A surface that mixes greasy patches with charged side chains poses an awkward chemical problem: a binder has to cover the first without leaving the second buried and unpaired. The site here, on a beta-lactamase-related domain-containing protein from Falsiroseomonas bella, offered just such a mixture. A helix with both polar and nonpolar residues lay beside an arginine-bearing strand and loop.

The target sequence: MGLDSITHILADLLAGMDAQEVMLWRRAVPAPAELLCRVGRPADGALPFPDVENGFAGTRFTEQGHLALAALDAPGGLLVIAARRDAPFGDRDAKALRSVLHALAVSKI

The starting nanobody: QVQLQESGGGLVQAGGSLRLSCAVSGITSKYPFFYWYRQAPGKQRELVAIIDYRDNTDYADSAKGRFTISRDNTKNTVYLQMDNLKPEDTAVYYCNAQASGREYWGQGTQVTVSS

Predicted starting complex, target first:
């Protein structure tokens, strides 16, 4: 799957989740996390890589706003997807992100 | 190969208007996002406006009601119409694009609003 197709998927999540920003990260320790794609409105401060483990799906509140998060191991490293906005997300939002990650992981990005 | 070139900056009296242009070349993505940012001396660069490939827009609070982002695909150009300008709008304005997982920046255009 090419990066243009990933951008389209993240843009659909942006609209469908009523999110301000959606980000996709990859981390292959010991290398630092790499932001693969970001759509929407950036936060005013840098959003640090959400340091979560394989299989995580949940929500967080940060200085940059509310997050929905999911993480999944893939051949190139741990994939982490985050959606951010000024209002809380629910558990269904995090589960939707995990479903998207499963699709991305089989795409060998 | 991707180039973003801003133009339309200059000196304007408070209350006046300017239209900035960003000429875009080399982007082949079907799903680009375009941004205007600005940076005043001694301050961090801040977001001003966003337009996506579906023409959805968003604005920083400081720009809402006064600034309008738009684009013309036939001219490959993104615009920022700035109305009711204030001295605090004085900054270098940058065009930015996110496309195919990459980020591109223009060189910037100076806007100076005199009181």

All structures and outcomes below were computed rather than measured, so any effect on binding is a prediction that may be mistaken. Residues are numbered sequentially along each chain, not by an antibody scheme. Every mutation was made in the nanobody, and each variant was compared with the parent sequence, the best design up to that point.

## Variant 1: position 35

The first mutation was tyrosine 35 to asparagine, in CDR1, where the tyrosine hydrogen-bonded to the backbone of the target's Gly40. The variant ranked far lower, and the prediction could not place it reliably on the target. Asparagine can also donate a hydrogen bond, but it was probably too short to reach.

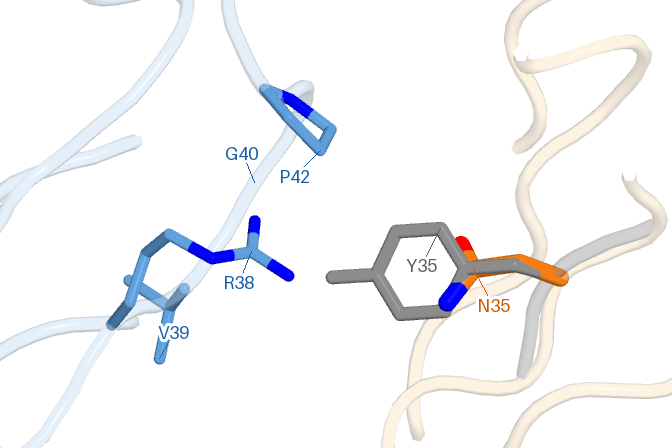
Tyrosine 35 to asparagine, overlaid on the parent's pose near target Gly40 and Pro42, with the old side chain gray, the new one orange and target residues blue. Here and below, any dashes link polar atoms that lie close in one sampled model; some don't hold up in repeat predictions, and the text doesn't count them.

## Variant 2: position 29

Serine 29 to aspartate changed a CDR1 residue that hydrogen-bonded to the target's Asp4. This variant came out ahead in the prediction and became the parent sequence.

Asp29 bonded to the target's Thr7 instead, and other contacts shifted too. The binder's Lys30 and Tyr31 let go of target Asp4, and Tyr31 lost its hydrogen bond to target His8. Meanwhile, the binder's Leu47 picked up target Pro42, and its Gln98 lay against target Arg38 and bonded to that residue's backbone. A carboxylate suits a threonine hydroxyl better than it suits another carboxylate, so the new partner may have encouraged a better overall seating.

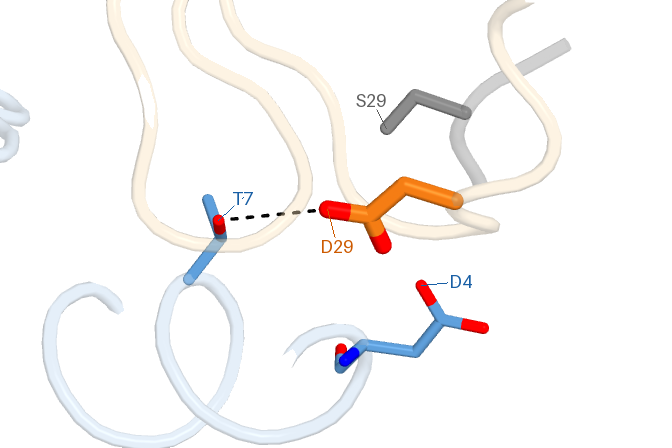
Serine 29 to aspartate, with target Asp4 and Thr7.

## Variant 3: positions 29 and 34

Aspartate 29 to serine was paired with phenylalanine 34 to histidine. The aspartate had bonded to target Thr7, while the phenylalanine had no lasting contact with the target. The pair fell far behind, without a dependable binding geometry. The starting design had docked with Ser29, which casts suspicion on His34. Perhaps the phenylalanine supported the nanobody's own fold.

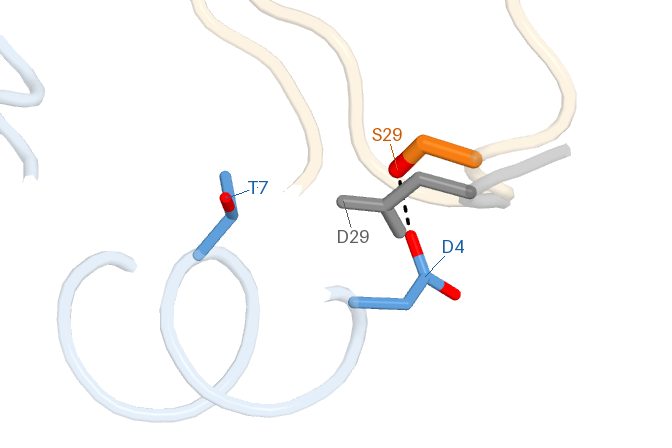
Aspartate 29 to serine, beside target Asp4 and Thr7.

## Variant 4: positions 29 and 33

Aspartate 29 to serine again removed the partner of target Thr7, this time alongside phenylalanine 33 to glutamine. That ring had rested on the target's Thr7, Ala11, Leu14 and Val39. The result ranked far lower, and its placement was uncertain. Only Gln33 separated it from the starting design, and a polar amide was probably a poor cover for this largely hydrophobic patch.

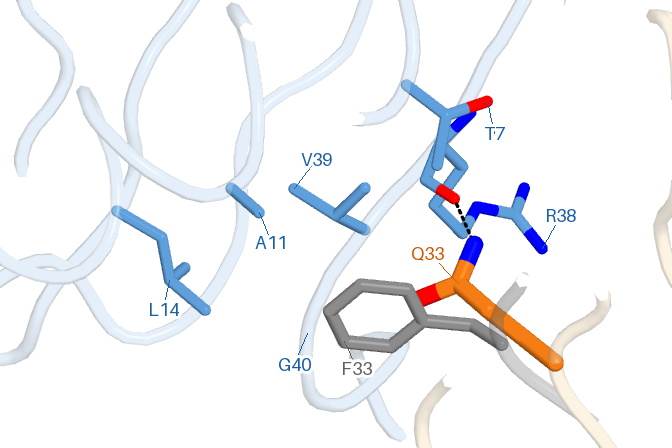
Phenylalanine 33 to glutamine, among target Thr7, Ala11, Leu14 and Val39.

## Variant 5: positions 35 and 100

This variant combined tyrosine 35 to histidine with serine 100 to tryptophan. In the current parent, Tyr35 touched target Pro42 as well as bonding to Gly40. Ser100, in CDR3, touched target Leu3 and hydrogen-bonded to Asp4 and, through its own backbone, to Thr7.

The combination came out far behind, with no trustworthy complex. Histidine may have lacked the reach, or tryptophan may have been too bulky, but the two effects could not be separated.

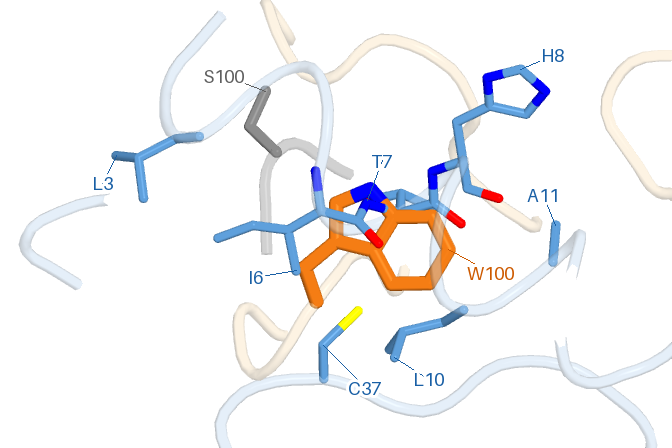
Serine 100 to tryptophan, overlaid on the parent's pose near target Leu3, Ile6 and Thr7.

## Variant 6: position 59

Tyrosine 59 to histidine altered a CDR2 residue whose backbone hydrogen-bonded to the target's Arg41. It ranked lower than the parent. His59 kept the same backbone bond, so the contacts did not explain the drop.

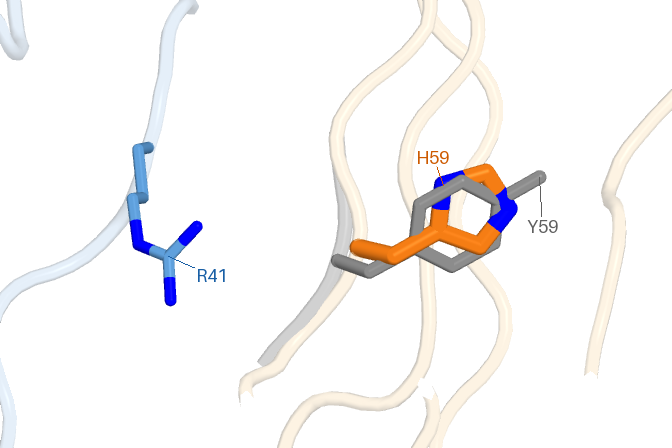
Tyrosine 59 to histidine, next to target Arg41.

## Variant 7: position 103

Glutamate 103 to methionine replaced a CDR3 residue that formed a salt bridge with target Arg38 and a main-chain hydrogen bond with target Leu36. The prediction put this variant far behind and did not settle on a convincing pose. Methionine could in principle keep the main-chain bond, so losing a negative charge near an arginine-rich surface was the likelier cause.

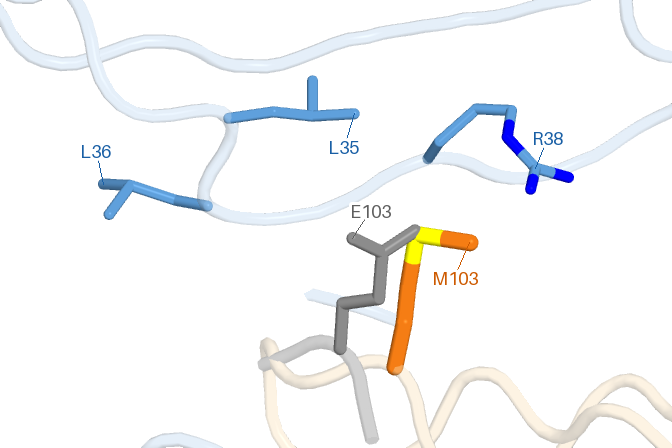
Glutamate 103 to methionine, with target Leu35, Leu36 and Arg38.

## Variant 8: position 35

Tyrosine 35 to serine exchanged the side chain that met target Gly40 and Pro42 for a small one that still carried a hydroxyl. It ranked far lower and could not be docked with confidence. The hydroxyl apparently needed the ring to hold it out toward the target.

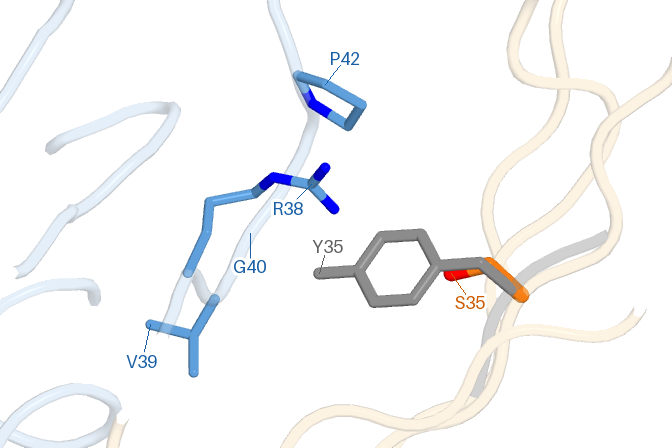
Tyrosine 35 to serine, overlaid on the parent's pose near target Gly40 and Pro42.

## Variant 9: positions 31 and 58

Tyrosine 31 to asparagine came with aspartate 58 to asparagine. The tyrosine had leaned on target His8, and the aspartate, in CDR2, had formed a salt bridge with target Arg41. Together they came out far behind, leaving the binding mode unresolved. Losing either the aromatic contact or the charge pair could have been responsible.

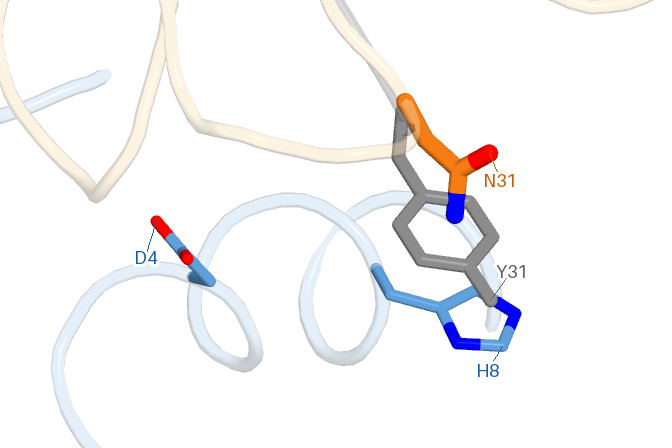
Tyrosine 31 to asparagine, overlaid on the parent's pose near target Asp4 and His8.

## Variant 10: position 35

Tyrosine 35 to aspartate put a negative charge in place of the ring that touched target Pro42 and bonded to Gly40. This variant ranked far lower, with no reliable docking. Despite the target's nearby arginines, a short carboxylate seemed unable to replace the tyrosine's reach and surface.

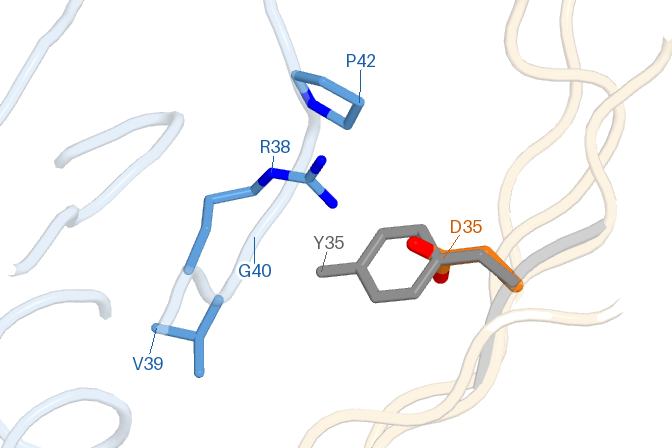
Tyrosine 35 to aspartate, overlaid on the parent's pose near target Arg38, Gly40 and Pro42.

## Variant 11: position 99

Alanine 99 to leucine enlarged a CDR3 residue that only grazed target Thr7. The variant landed far behind, and its position on the target was doubtful. A light contact need not mean spare room, and leucine may have crowded the interface or distorted the loop.

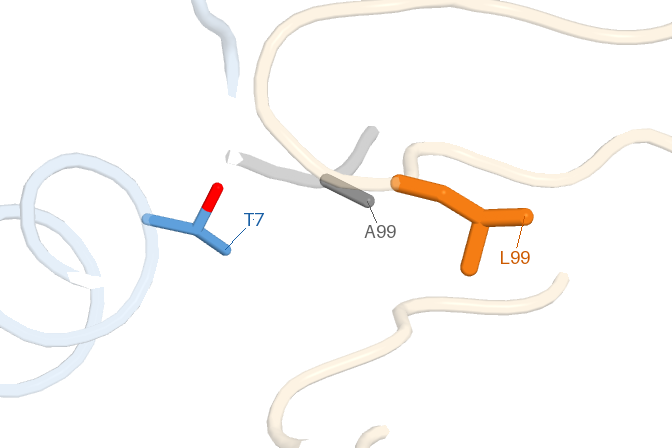
Alanine 99 to leucine, beside target Thr7.

## Variant 12: position 35

Tyrosine 35 to asparagine was tried again, now with Asp29 present and the tyrosine touching both Gly40 and Pro42 on the target. Once more it ranked far lower and gave no credible pose. The shifted interface evidently did not make up for the shorter side chain.

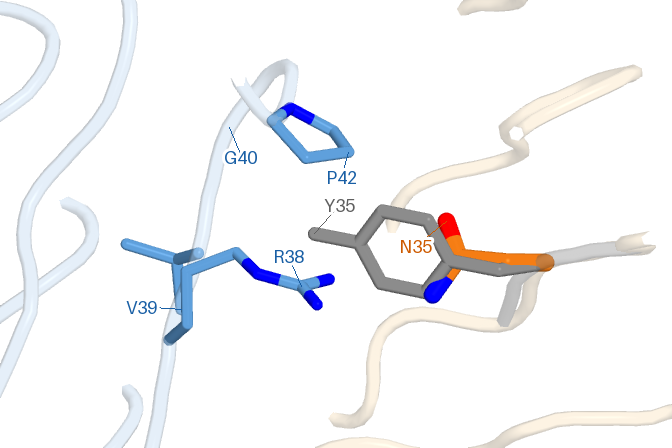
Tyrosine 35 to asparagine, overlaid on the parent's pose near target Val39, Gly40 and Pro42.

## Variant 13: positions 30 and 100

Lysine 30 to arginine was combined with serine 100 to tyrosine. The lysine had no persistent target contact, while the serine touched target Leu3 and bonded to Asp4 and Thr7. The pair ranked higher, and both mutations were carried into the new parent sequence.

Arg30 likewise stayed free of the target. Tyr100 gave up the hydrogen bond to target Asp4, lay against both Leu3 and Asp4, and kept the backbone bond to Thr7. The binder's Arg102 also gained contact with target Leu36. Broader coverage of the helix by the ring is a plausible explanation, although neither mutation was tested alone.

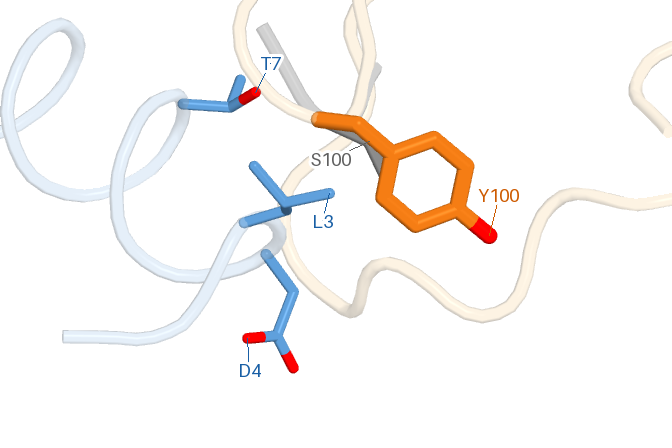
Serine 100 to tyrosine, with target Leu3, Asp4 and Thr7.

## Variant 14: positions 31 and 33

Tyrosine 31 to arginine accompanied phenylalanine 33 to tyrosine. In the new parent, Tyr31 rested on target Thr7 and His8, and Phe33 covered target Ala11, Leu14 and Val39. The variant came out far behind in the prediction.

Arg31 kept the contact with target His8 and formed a salt bridge with Asp12, but lost Thr7. Tyr33 held on to target Ala11 and Val39 but lost Leu14, and the binder's Asp29 no longer touched target Asp4. The new salt bridge apparently did not repay the lost packing, though either mutation could have driven the result.

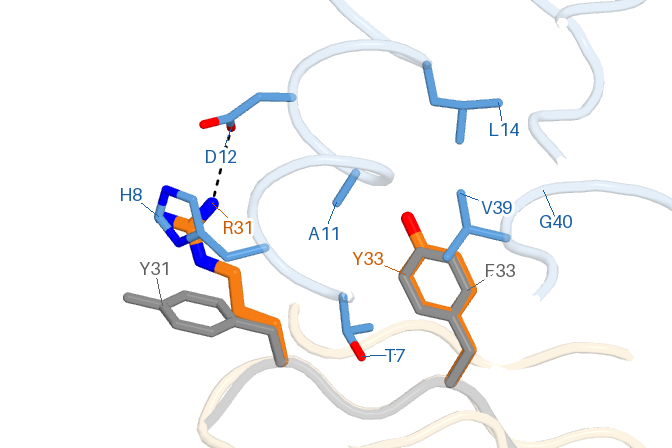
Tyrosine 31 to arginine and phenylalanine 33 to tyrosine, with target His8, Ala11, Asp12, Leu14 and Val39.

## Variant 15: positions 99 and 102

Alanine 99 to isoleucine was paired with arginine 102 to tyrosine. The alanine brushed target Thr7, while the arginine lay on target Leu36, close to the like charge of target Arg26. This combination ranked far lower and had no well-defined placement. Any relief from repulsion may have been outweighed by bulk at position 99, but the tyrosine's own effect remained unknown.

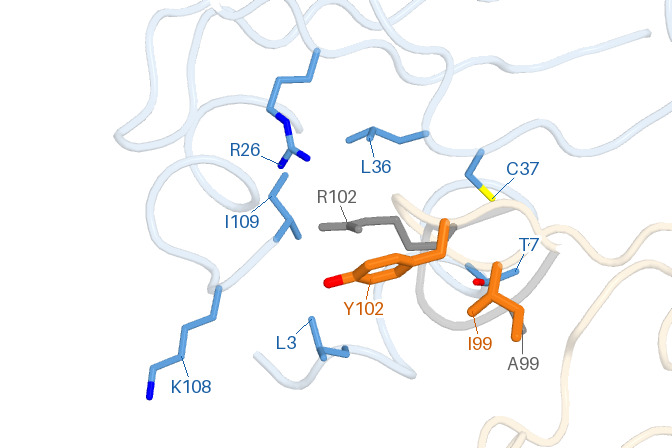
Alanine 99 to isoleucine and arginine 102 to tyrosine, overlaid on the parent's pose near target Thr7, Arg26 and Leu36.

## Variant 16: positions 31 and 35

Tyrosine 31 to leucine and tyrosine 35 to leucine replaced the rings that met target Thr7 and His8, and target Gly40 and Pro42, respectively. The variant finished far behind, without a pose that could be trusted. Leucine offers neither a flat ring nor a hydroxyl, and the change at position 35 may have been enough by itself.

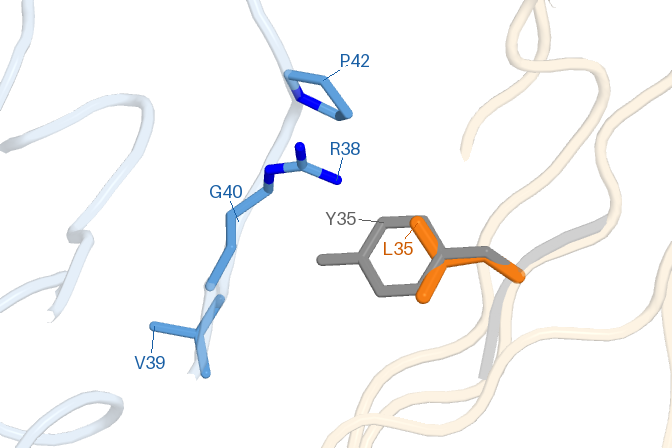
Tyrosine 35 to leucine, overlaid on the parent's pose near target Gly40 and Pro42.

## Variant 17: position 99

Alanine 99 to valine made a modest addition to the side chain that skimmed target Thr7. It ranked far lower, and the docking was again uncertain. As with leucine and isoleucine, the result suggested little room for a branched side chain here.

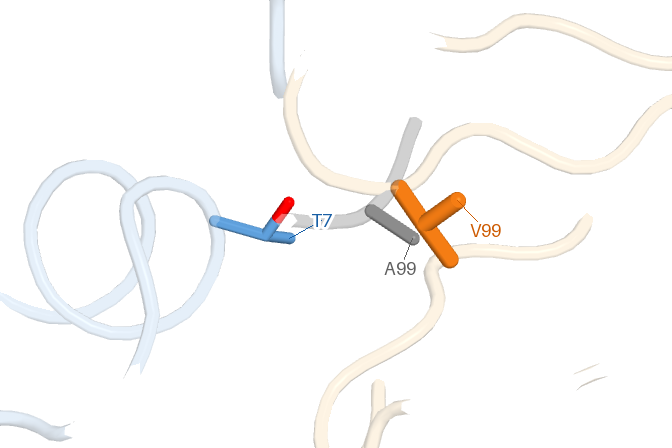
Alanine 99 to valine, beside target Thr7.

## The resulting design

The best design overall was variant 13, carrying serine 29 to aspartate, lysine 30 to arginine and serine 100 to tyrosine. It ranked far higher than the starting nanobody, although its predicted interface was only moderately confident.

Its sequence: QVQLQESGGGLVQAGGSLRLSCAVSGITDRYPFFYWYRQAPGKQRELVAIIDYRDNTDYADSAKGRFTISRDNTKNTVYLQMDNLKPEDTAVYYCNAQAYGREYWGQGTQVTVSS

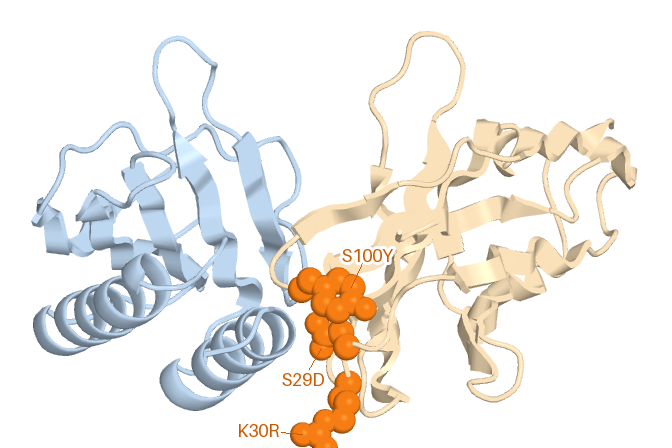
The whole final complex, with the target pale blue, the binder pale orange and the side chains that differ from the start as orange spheres.

## What this target wants from a binder

Along the target's helix, the predictions favored a hydrogen-bond acceptor for Thr7, supplied by the binder's Asp29, surrounded by aromatic rings. Phe33 covered the hydrophobic patch of target Ala11, Leu14 and Val39. Tyr31 lay on target Thr7 and His8, and Tyr100 on target Leu3 and Asp4, though neither tyrosine's contribution was isolated.

At the target's strand and loop, they favored Tyr35, long enough to bond to the Gly40 backbone while resting on Pro42. They also favored keeping acidic residues near the target's arginines. The binder's Asp58 paired with Arg41, and Glu103 had paired with Arg38 in an earlier parent, although only its main-chain bond to target Leu36 appeared in the final model.

The predictions argued against shortening Tyr35, adding polarity at position 33, enlarging Ala99 or removing the charge of Glu103. They also favored leaving the binder's Phe34 and Tyr59 in place, even though neither side chain had an obvious job at the interface.